Biochemist: How does a binder grip a site that mixes exposed loop backbone, aromatic rings and charged side chains? Polar groups that give up water need new partners, while rings favor nonpolar cover.

The target is a DUF2188 domain-containing protein from Alkalibacterium putridalgicola: MTPADNNRGNYFEKRAGTDDARYHVVTGEDARWEVKKEGEREAIFETNDKDEAIEEASKRAEEAETKVIVHGQDGQIEDQIEFDQ

The starting minibinder is: SLNLYSYKDLTPDELEKVLIKEAYYYFMSVPKVSKKSVMIVLREMVRDNPDAKASEATIERAADKFLAQ

Modelled complex:
Amino acid sequence: MTPADNNRGNYFEKRAGTDDARYHVVTGEDARWEVKKEGEREAIFETNDKDEAIEEASKRAEEAETKVIVHGQDGQIEDQIEFDQ
Amino acid sequence: SLNLYSYKDLTPDELEKVLIKEAYYYFMSVPKVSKKSVMIVLREMVRDNPDAKASEATIERAADKFLAQ
């Protein structure tokens, strides 16, 4: 057993599904835009308008003092919008 | 917790496995993932956790293996 088998390295894992979770803006099927909370598979908001998805994610991230990660249709991270200290 | 959040004294192979696990948790909500994005995320994780001391080569191996699974 190695040290890595003791659940070491949980930097992202510990944040998933908590009040510290970040918000992802992603494309779903049919080029719809979705807002998802980190660690959760179901979208909490869906729209055809990318800017509307970013605005909704930003509103939630601002209230939670976290950040938004915007993912492009090609799988690249396009932007990170920070509301944490 | 004891060493649950520590990256200290991991070998490159052990750290690679940890980085693959961390990429999984970051990207589980993201349907399409590029290597460029995985590299960005893992570099920022290492920056925020300097006791990891991950080399660029180790980060890249982890990214490649994460994308291959």
């Amino acid at each position: 057993m190695t040290p890595a088998d003791n659940n070491r390295g949980n930097y992202f894992e510990k944040r998933a599904g908590t009040d510290d979770a970040r918000y992802h803006v992603v494309t779903g099927e049919d080029a719809r835009w979705e807002v998802k909370k980190e660690g959760e598979r179901e979208a909490i908001f869906e729209t055809n308008d990318k800017d509307e998805a970013i605005e909704e994610a930003s509103k939630r991230a601002e209230e939670a003092e976290t950040k938004v990660i915007v993912h492009g249709q090609d799988g690249q991270i396009e932007d990170q919008i920070e509301f944490d200290q | 917790s004891l060493n649950l959040y520590s990256y200290k004294d991991l070998t490159p192979d052990e750290l690679e496995k940890v980085l693959i696990k961390e990429a999984y948790y970051y990207f589980m909500s993201v349907p399409k993932v590029s290597k460029k994005s995985v590299m960005i995320v893992l570099r920022e994780m290492v920056r925020d956790n300097p006791d990891a001391k991950a080399s660029e080569a180790t980060i890249e191996r982890a990214a490649d293996k994460f994308l291959a699974q």

Structural biologist: Every structure and shift in binding here is computed, not measured.

Biochemist: What comes of mutating the binder's serine 29 to threonine and isoleucine 40 to glutamate?

Structural biologist: Ser29 touches target Lys36 and hydrogen-bonds to the Gly39 and Glu40 backbone; Ile40 grazes target Gln80. Predicted affinity rises, making this the working design. Thr29 rests against target Lys36 and Glu40, and the new glutamate grazes Ile77, but neither clearly explains the gain.

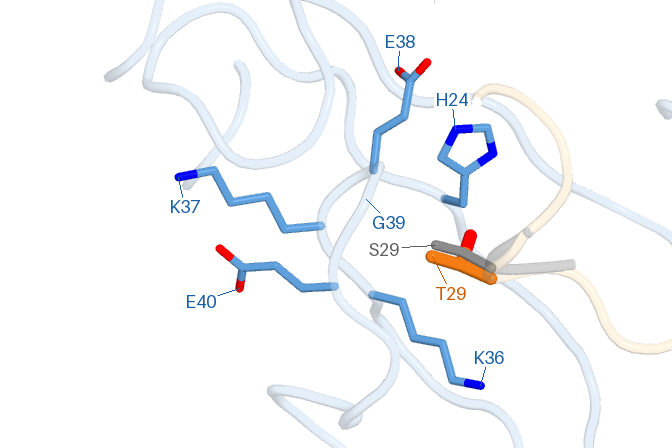
Serine 29 to threonine near target Lys36 and Glu40, with the old side chain gray, the new orange and the target blue. Here and below, any dashes link polar atoms that lie close in one sampled model; the text goes by what most predictions agree on, which may be fewer bonds.

Biochemist: And glutamate 22 to methionine with serine 37 to glutamine?

Structural biologist: Both hydrogen-bond to target backbone, Glu22 from Asn10 through Glu13, Ser37 at Gly75 and Ile77. Predicted affinity falls sharply, and no reliable pose emerges. Methionine's inability to replace the carboxylate's bonds may contribute.

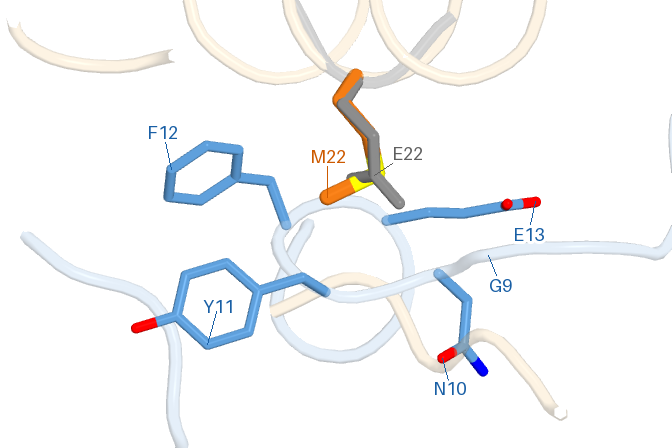
Glutamate 22 to methionine, overlaid on the earlier pose by target Asn10 through Glu13.

Biochemist: Valine 18 to glycine and glutamate 44 to serine?

Structural biologist: Val18 touches target Arg8 and Gly9; Glu44 forms a salt bridge with target Arg22. The predicted loss is large, with the binder's placement uncertain. Glycine may loosen the first helix, and serine cannot keep the charge pair.

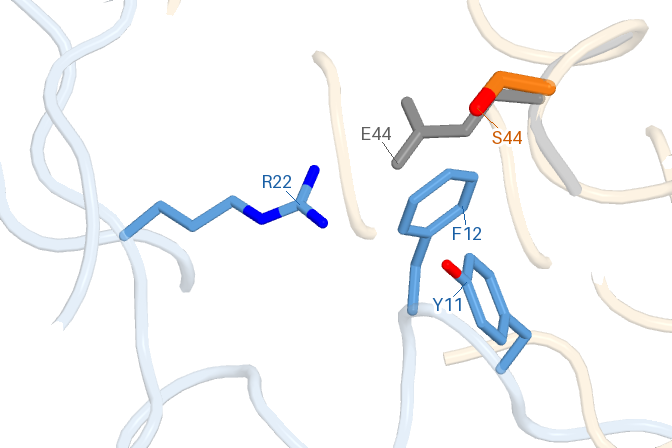
Glutamate 44 to serine, overlaid on the earlier pose near target Arg22.

Biochemist: What about tyrosine 5 to phenylalanine and leucine 10 to lysine?

Structural biologist: In the binder's opening loop, Tyr5 meets target Asn7 and Asn10, and Leu10 meets Arg8. Predicted affinity falls steeply, leaving no dependable pose. Lysine might repel that arginine.

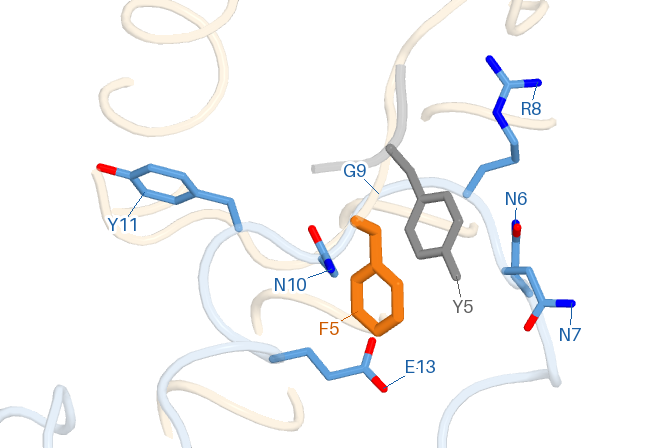
Tyrosine 5 to phenylalanine, overlaid on the earlier pose near target Asn7 and Asn10.

Biochemist: Tyrosine 26 to phenylalanine with threonine 29 to glycine?

Structural biologist: Tyr26 lies against target Phe12 and His24, Thr29 against target Lys36 and Glu40. A predicted gain carries both mutations into the working design. Phe26 adds target Ile69 and a backbone hydrogen bond to His24, while Gly29's backbone bonds to target Lys36. Together they may let the helix end and following loop settle closer.

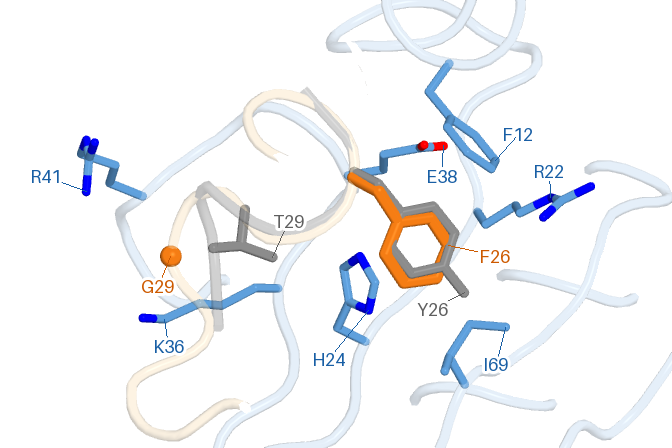
Tyrosine 26 to phenylalanine and threonine 29 to glycine, with target Phe12, His24, Lys36 and Ile69.

Biochemist: Phenylalanine 26 to valine and lysine 32 to leucine?

Structural biologist: Phe26 has those contacts, and Lys32 touches target Asp74 and Gly75. Predicted affinity falls. Leu32 keeps its neighbors, but the pose shifts and Val26 meets target Glu38 instead, suggesting valine is too small to replace the ring.

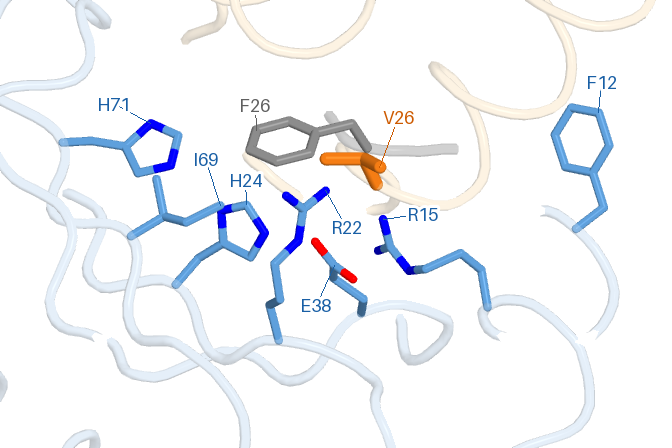
Phenylalanine 26 to valine, with target Phe12, His24 and Glu38.

Biochemist: How about phenylalanine 27 to serine and glutamate 44 to phenylalanine?

Structural biologist: Phe27 touches target His71; Glu44 now bonds to target Tyr11, Arg22 and Lys67. There is a large predicted loss and no trustworthy pose. Removing ring packing and salt bridges could both matter.

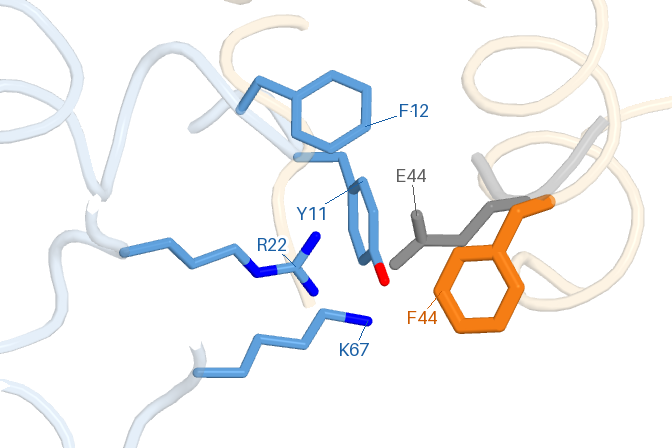
Glutamate 44 to phenylalanine, overlaid on the earlier pose near target Tyr11, Arg22 and Lys67.

Biochemist: Lysine 21 to leucine with glycine 29 to glutamate?

Structural biologist: Lys21 pairs with target Glu13, though near Arg8's like charge; Gly29 bonds to target Lys36. Predicted affinity falls sharply. Glu29 keeps that bond but meets target Glu38, while Leu21 only grazes target Gly9. Neighboring acids and the missing salt bridge are plausible causes.

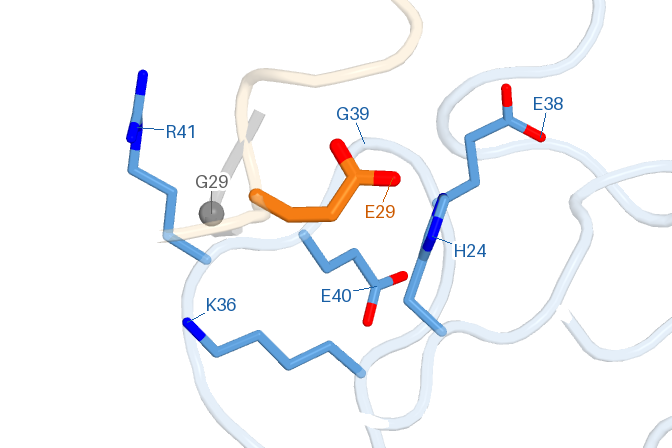
Glycine 29 to glutamate, with target His24, Lys36 and Glu38.

Biochemist: Valine 30 to methionine and methionine 45 to phenylalanine?

Structural biologist: Val30 nestles among target His24, Val26 and His71; Met45 covers target Tyr11 and Phe12. The design suffers a heavy predicted loss and cannot be placed reliably. Either larger side chain may crowd its site.

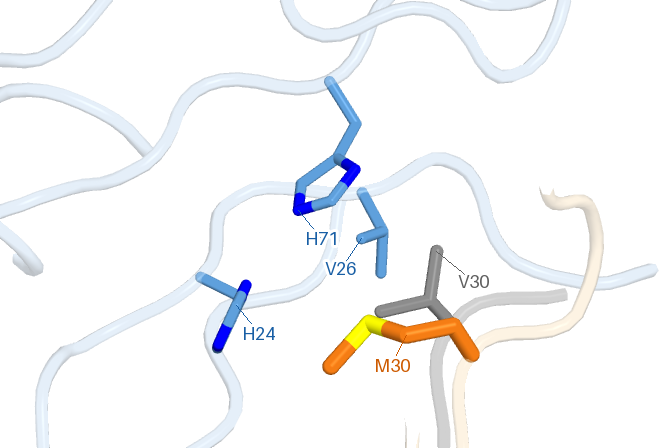
Valine 30 to methionine, with target His24, Val26 and His71.

Biochemist: And glutamate 22 to leucine with glutamate 44 to glutamine?

Structural biologist: Glu22 holds the target's Tyr11 to Glu13 backbone, and Glu44 has its salt bridges. Predicted affinity falls greatly, with no convincing pose. Leucine probably leaves buried backbone without partners, and glutamine lacks the charge.

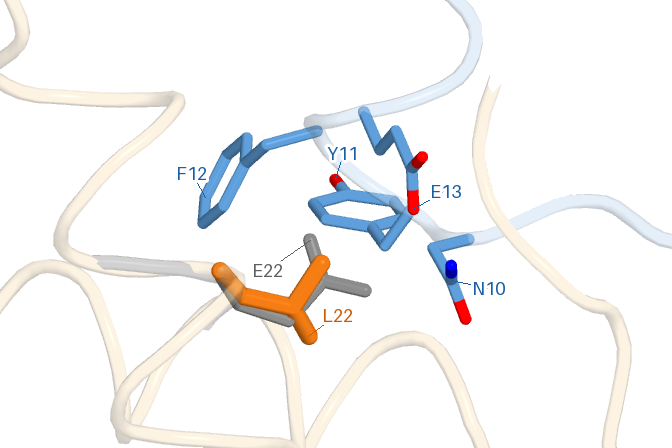
Glutamate 22 to leucine, overlaid on the earlier pose by target Asn10 through Glu13.

Biochemist: Tyrosine 5 to phenylalanine, now with glutamate 44 to alanine?

Structural biologist: Tyr5 here touches target Gly9; Glu44 engages target Tyr11, Arg22 and Lys67. The result is a predicted loss. Phe5 meets target Asn10 and Lys14, while Ala44 has no lasting partner, which may explain it.

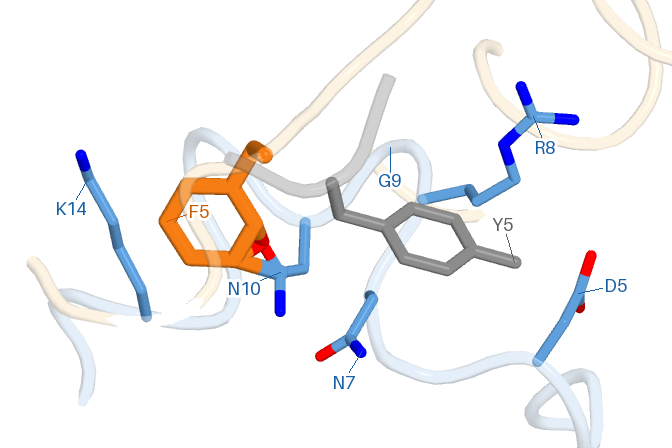
Tyrosine 5 to phenylalanine, with target Gly9, Asn10 and Lys14.

Biochemist: What of asparagine 3 to threonine and tyrosine 25 to leucine?

Structural biologist: Asn3 skims target Gly9 and Lys14; Tyr25 lies on target Phe12 and hydrogen-bonds to Glu13. Predicted affinity falls steeply. Thr3 reaches target Tyr11, but Leu25 merely brushes target Glu38 and Gly39, so lost ring packing may be responsible.

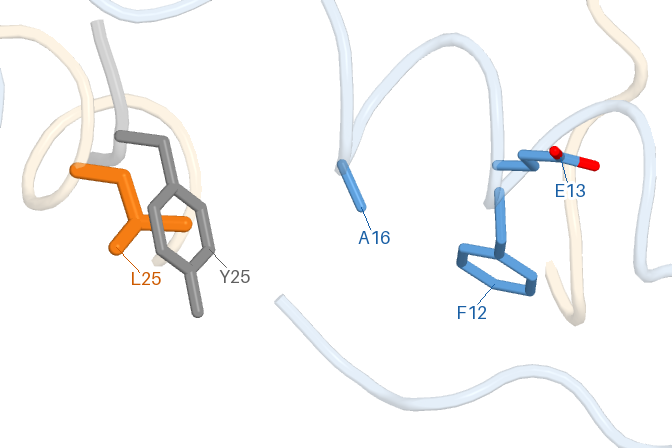
Tyrosine 25 to leucine, with target Phe12, Glu13 and Ala16.

Biochemist: Methionine 28 to asparagine and serine 37 to asparagine?

Structural biologist: Met28 touches target Gly39 and Arg41; Ser37 bonds to target Gly75 and Ile77. A large predicted loss follows. Both asparagines hydrogen-bond to those same partners, but binder Ser34 loses its backbone-to-backbone bond with target Gly75, perhaps because extra bulk at 37 displaces the loop.

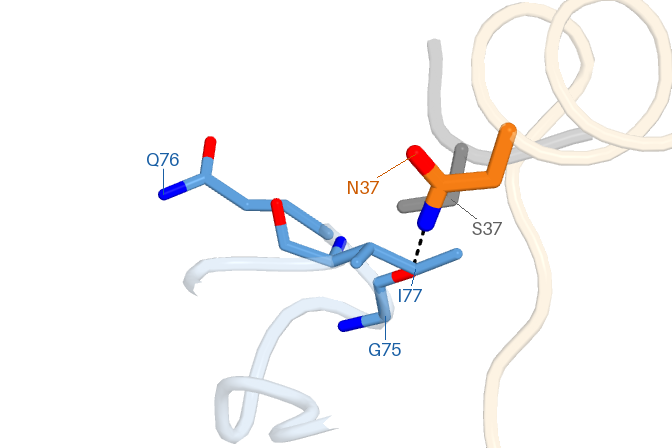
Serine 37 to asparagine, with target Gly75, Gln76 and Ile77.

Biochemist: Tyrosine 7 to phenylalanine with phenylalanine 26 to tyrosine?

Structural biologist: Tyr7 bonds to the target's Tyr11 backbone; Phe26 contacts target Phe12, His24 and Ile69. Predicted affinity falls. Tyr26 keeps those contacts, whereas Phe7 rests on target Gly9 and Tyr11 without the bond, hinting that the hydroxyl at 7 matters.

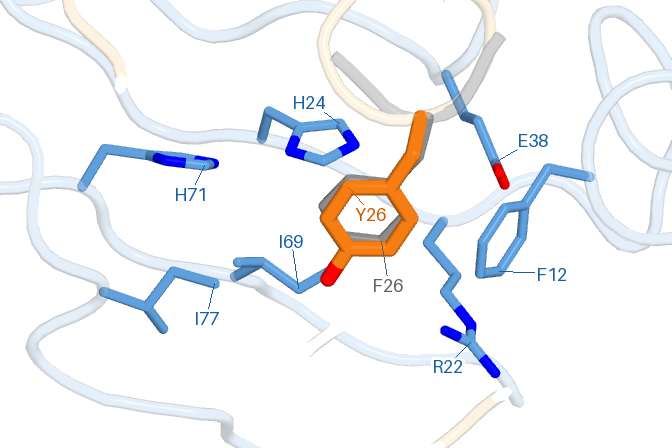
Phenylalanine 26 to tyrosine, with target Phe12, His24 and Ile69.

Biochemist: Lysine 17 to arginine and methionine 45 to leucine?

Structural biologist: Lys17 has no persistent target contact; Met45 covers target Tyr11 and Phe12. Predicted affinity rises sharply, and both mutations join the working design. Arg17 grazes target Asn6, Leu45 covers the same rings, and binder Tyr7 adds a bond to the target's Asn10 backbone. Less flexible leucine may fit better, though the contacts hardly explain so large a gain.

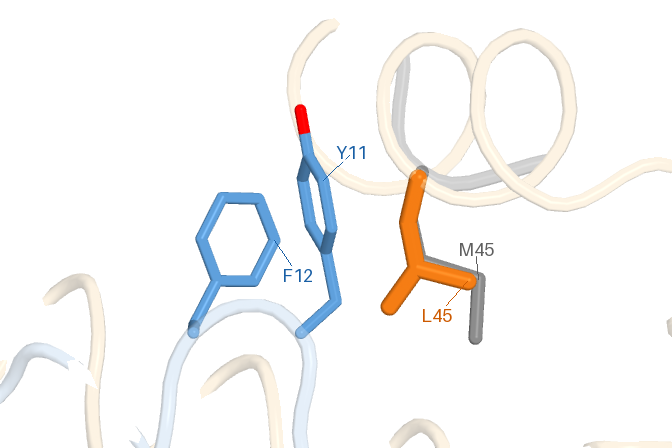
Methionine 45 to leucine, with target Tyr11 and Phe12.

Biochemist: How about lysine 21 to leucine with valine 30 to glutamine?

Structural biologist: Lys21 now bonds to target backbone at Asn6, Arg8 and Gly9, besides pairing with Glu13; Val30 meets target His24, Val26 and His71. The predicted loss is severe and the pose unresolved. Each replacement probably has unsuitable polarity for its surroundings.

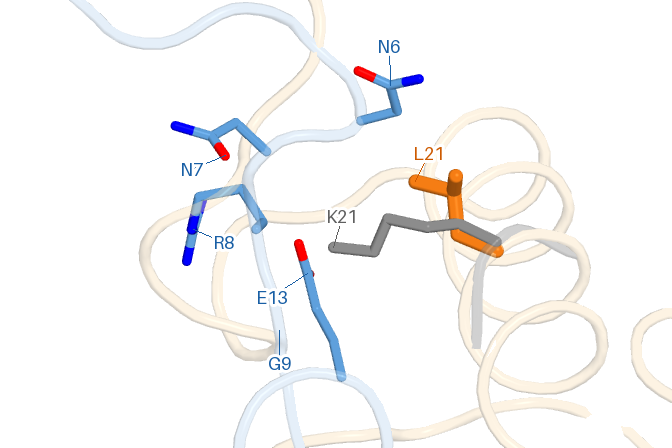
Lysine 21 to leucine, overlaid on the earlier pose near target Asn6, Arg8 and Glu13.

Biochemist: Tyrosine 7 to isoleucine and valine 41 to glutamate?

Structural biologist: Tyr7 bonds to target backbone at Asn10 and Tyr11; Val41 touches target Phe12. Predicted affinity falls greatly, without a credible pose. Losing the hydroxyl and putting charge against a ring may both cost.

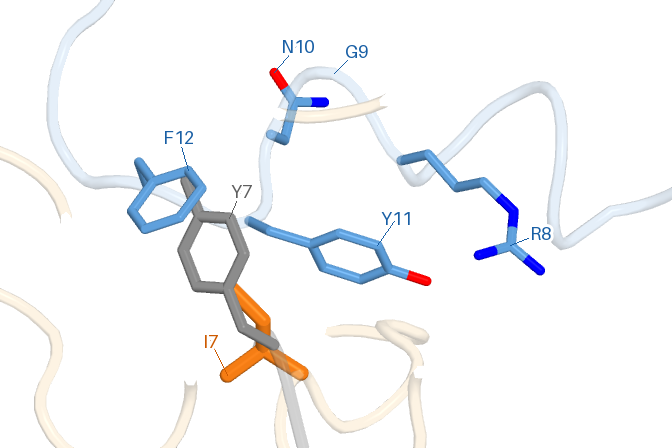
Tyrosine 7 to isoleucine, with target Gly9, Asn10 and Tyr11.

Biochemist: Serine 37 to isoleucine with glutamate 44 to tyrosine?

Structural biologist: Ser37 holds the target's Gly75 and Ile77 backbone; Glu44 engages target Tyr11, Phe12 and Arg22. This brings a large predicted loss and no settled pose, plausibly because bulk displaces well-matched polar groups.

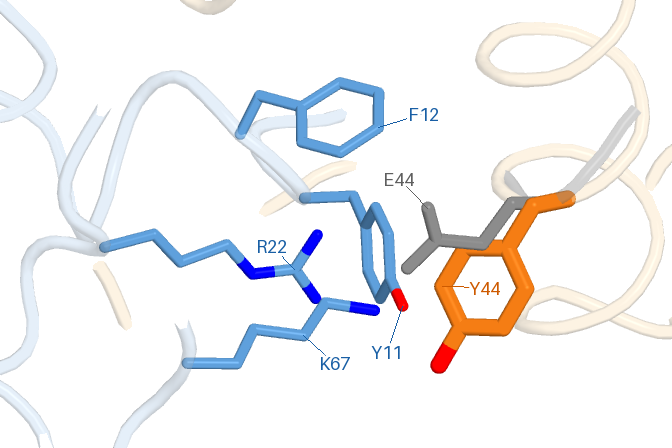
Glutamate 44 to tyrosine, overlaid on the earlier pose near target Tyr11, Phe12 and Arg22.

Biochemist: Which design is best overall?

Structural biologist: The one carrying Arg17, Phe26, Gly29, Glu40 and Leu45, with a confidently modelled interface and a large predicted gain over the start: SLNLYSYKDLTPDELERVLIKEAYYFFMGVPKVSKKSVMEVLRELVRDNPDAKASEATIERAADKFLAQ

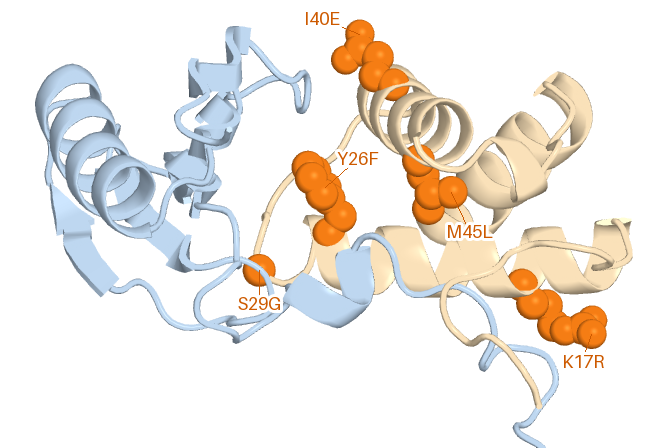
The final complex, with the target pale blue, the binder pale orange and side chains that differ from the start as orange spheres.

Biochemist: So what does this target want?

Structural biologist: The mutations come in pairs, so individual roles are inferences. The predictions favor polar partners for exposed target backbone: binder Tyr7, Lys21 and Glu22 along the target's Asn6 to Glu13 stretch, and small Ser34 and Ser37 around target Gly75. They also favor complementary charges, with binder Lys21 facing target Glu13 and binder Glu44 facing target Arg22.

Over the target's Tyr11, Phe12, His24 and His71, they favor aromatic binder residues at 25 to 27 and compact nonpolar ones at 30, 41 and 45, with glycine at 29 in the connecting loop. They disfavor replacing polar anchors with greasy side chains, shrinking the rings, enlarging positions 30 or 37, and placing acids at 29 or 41.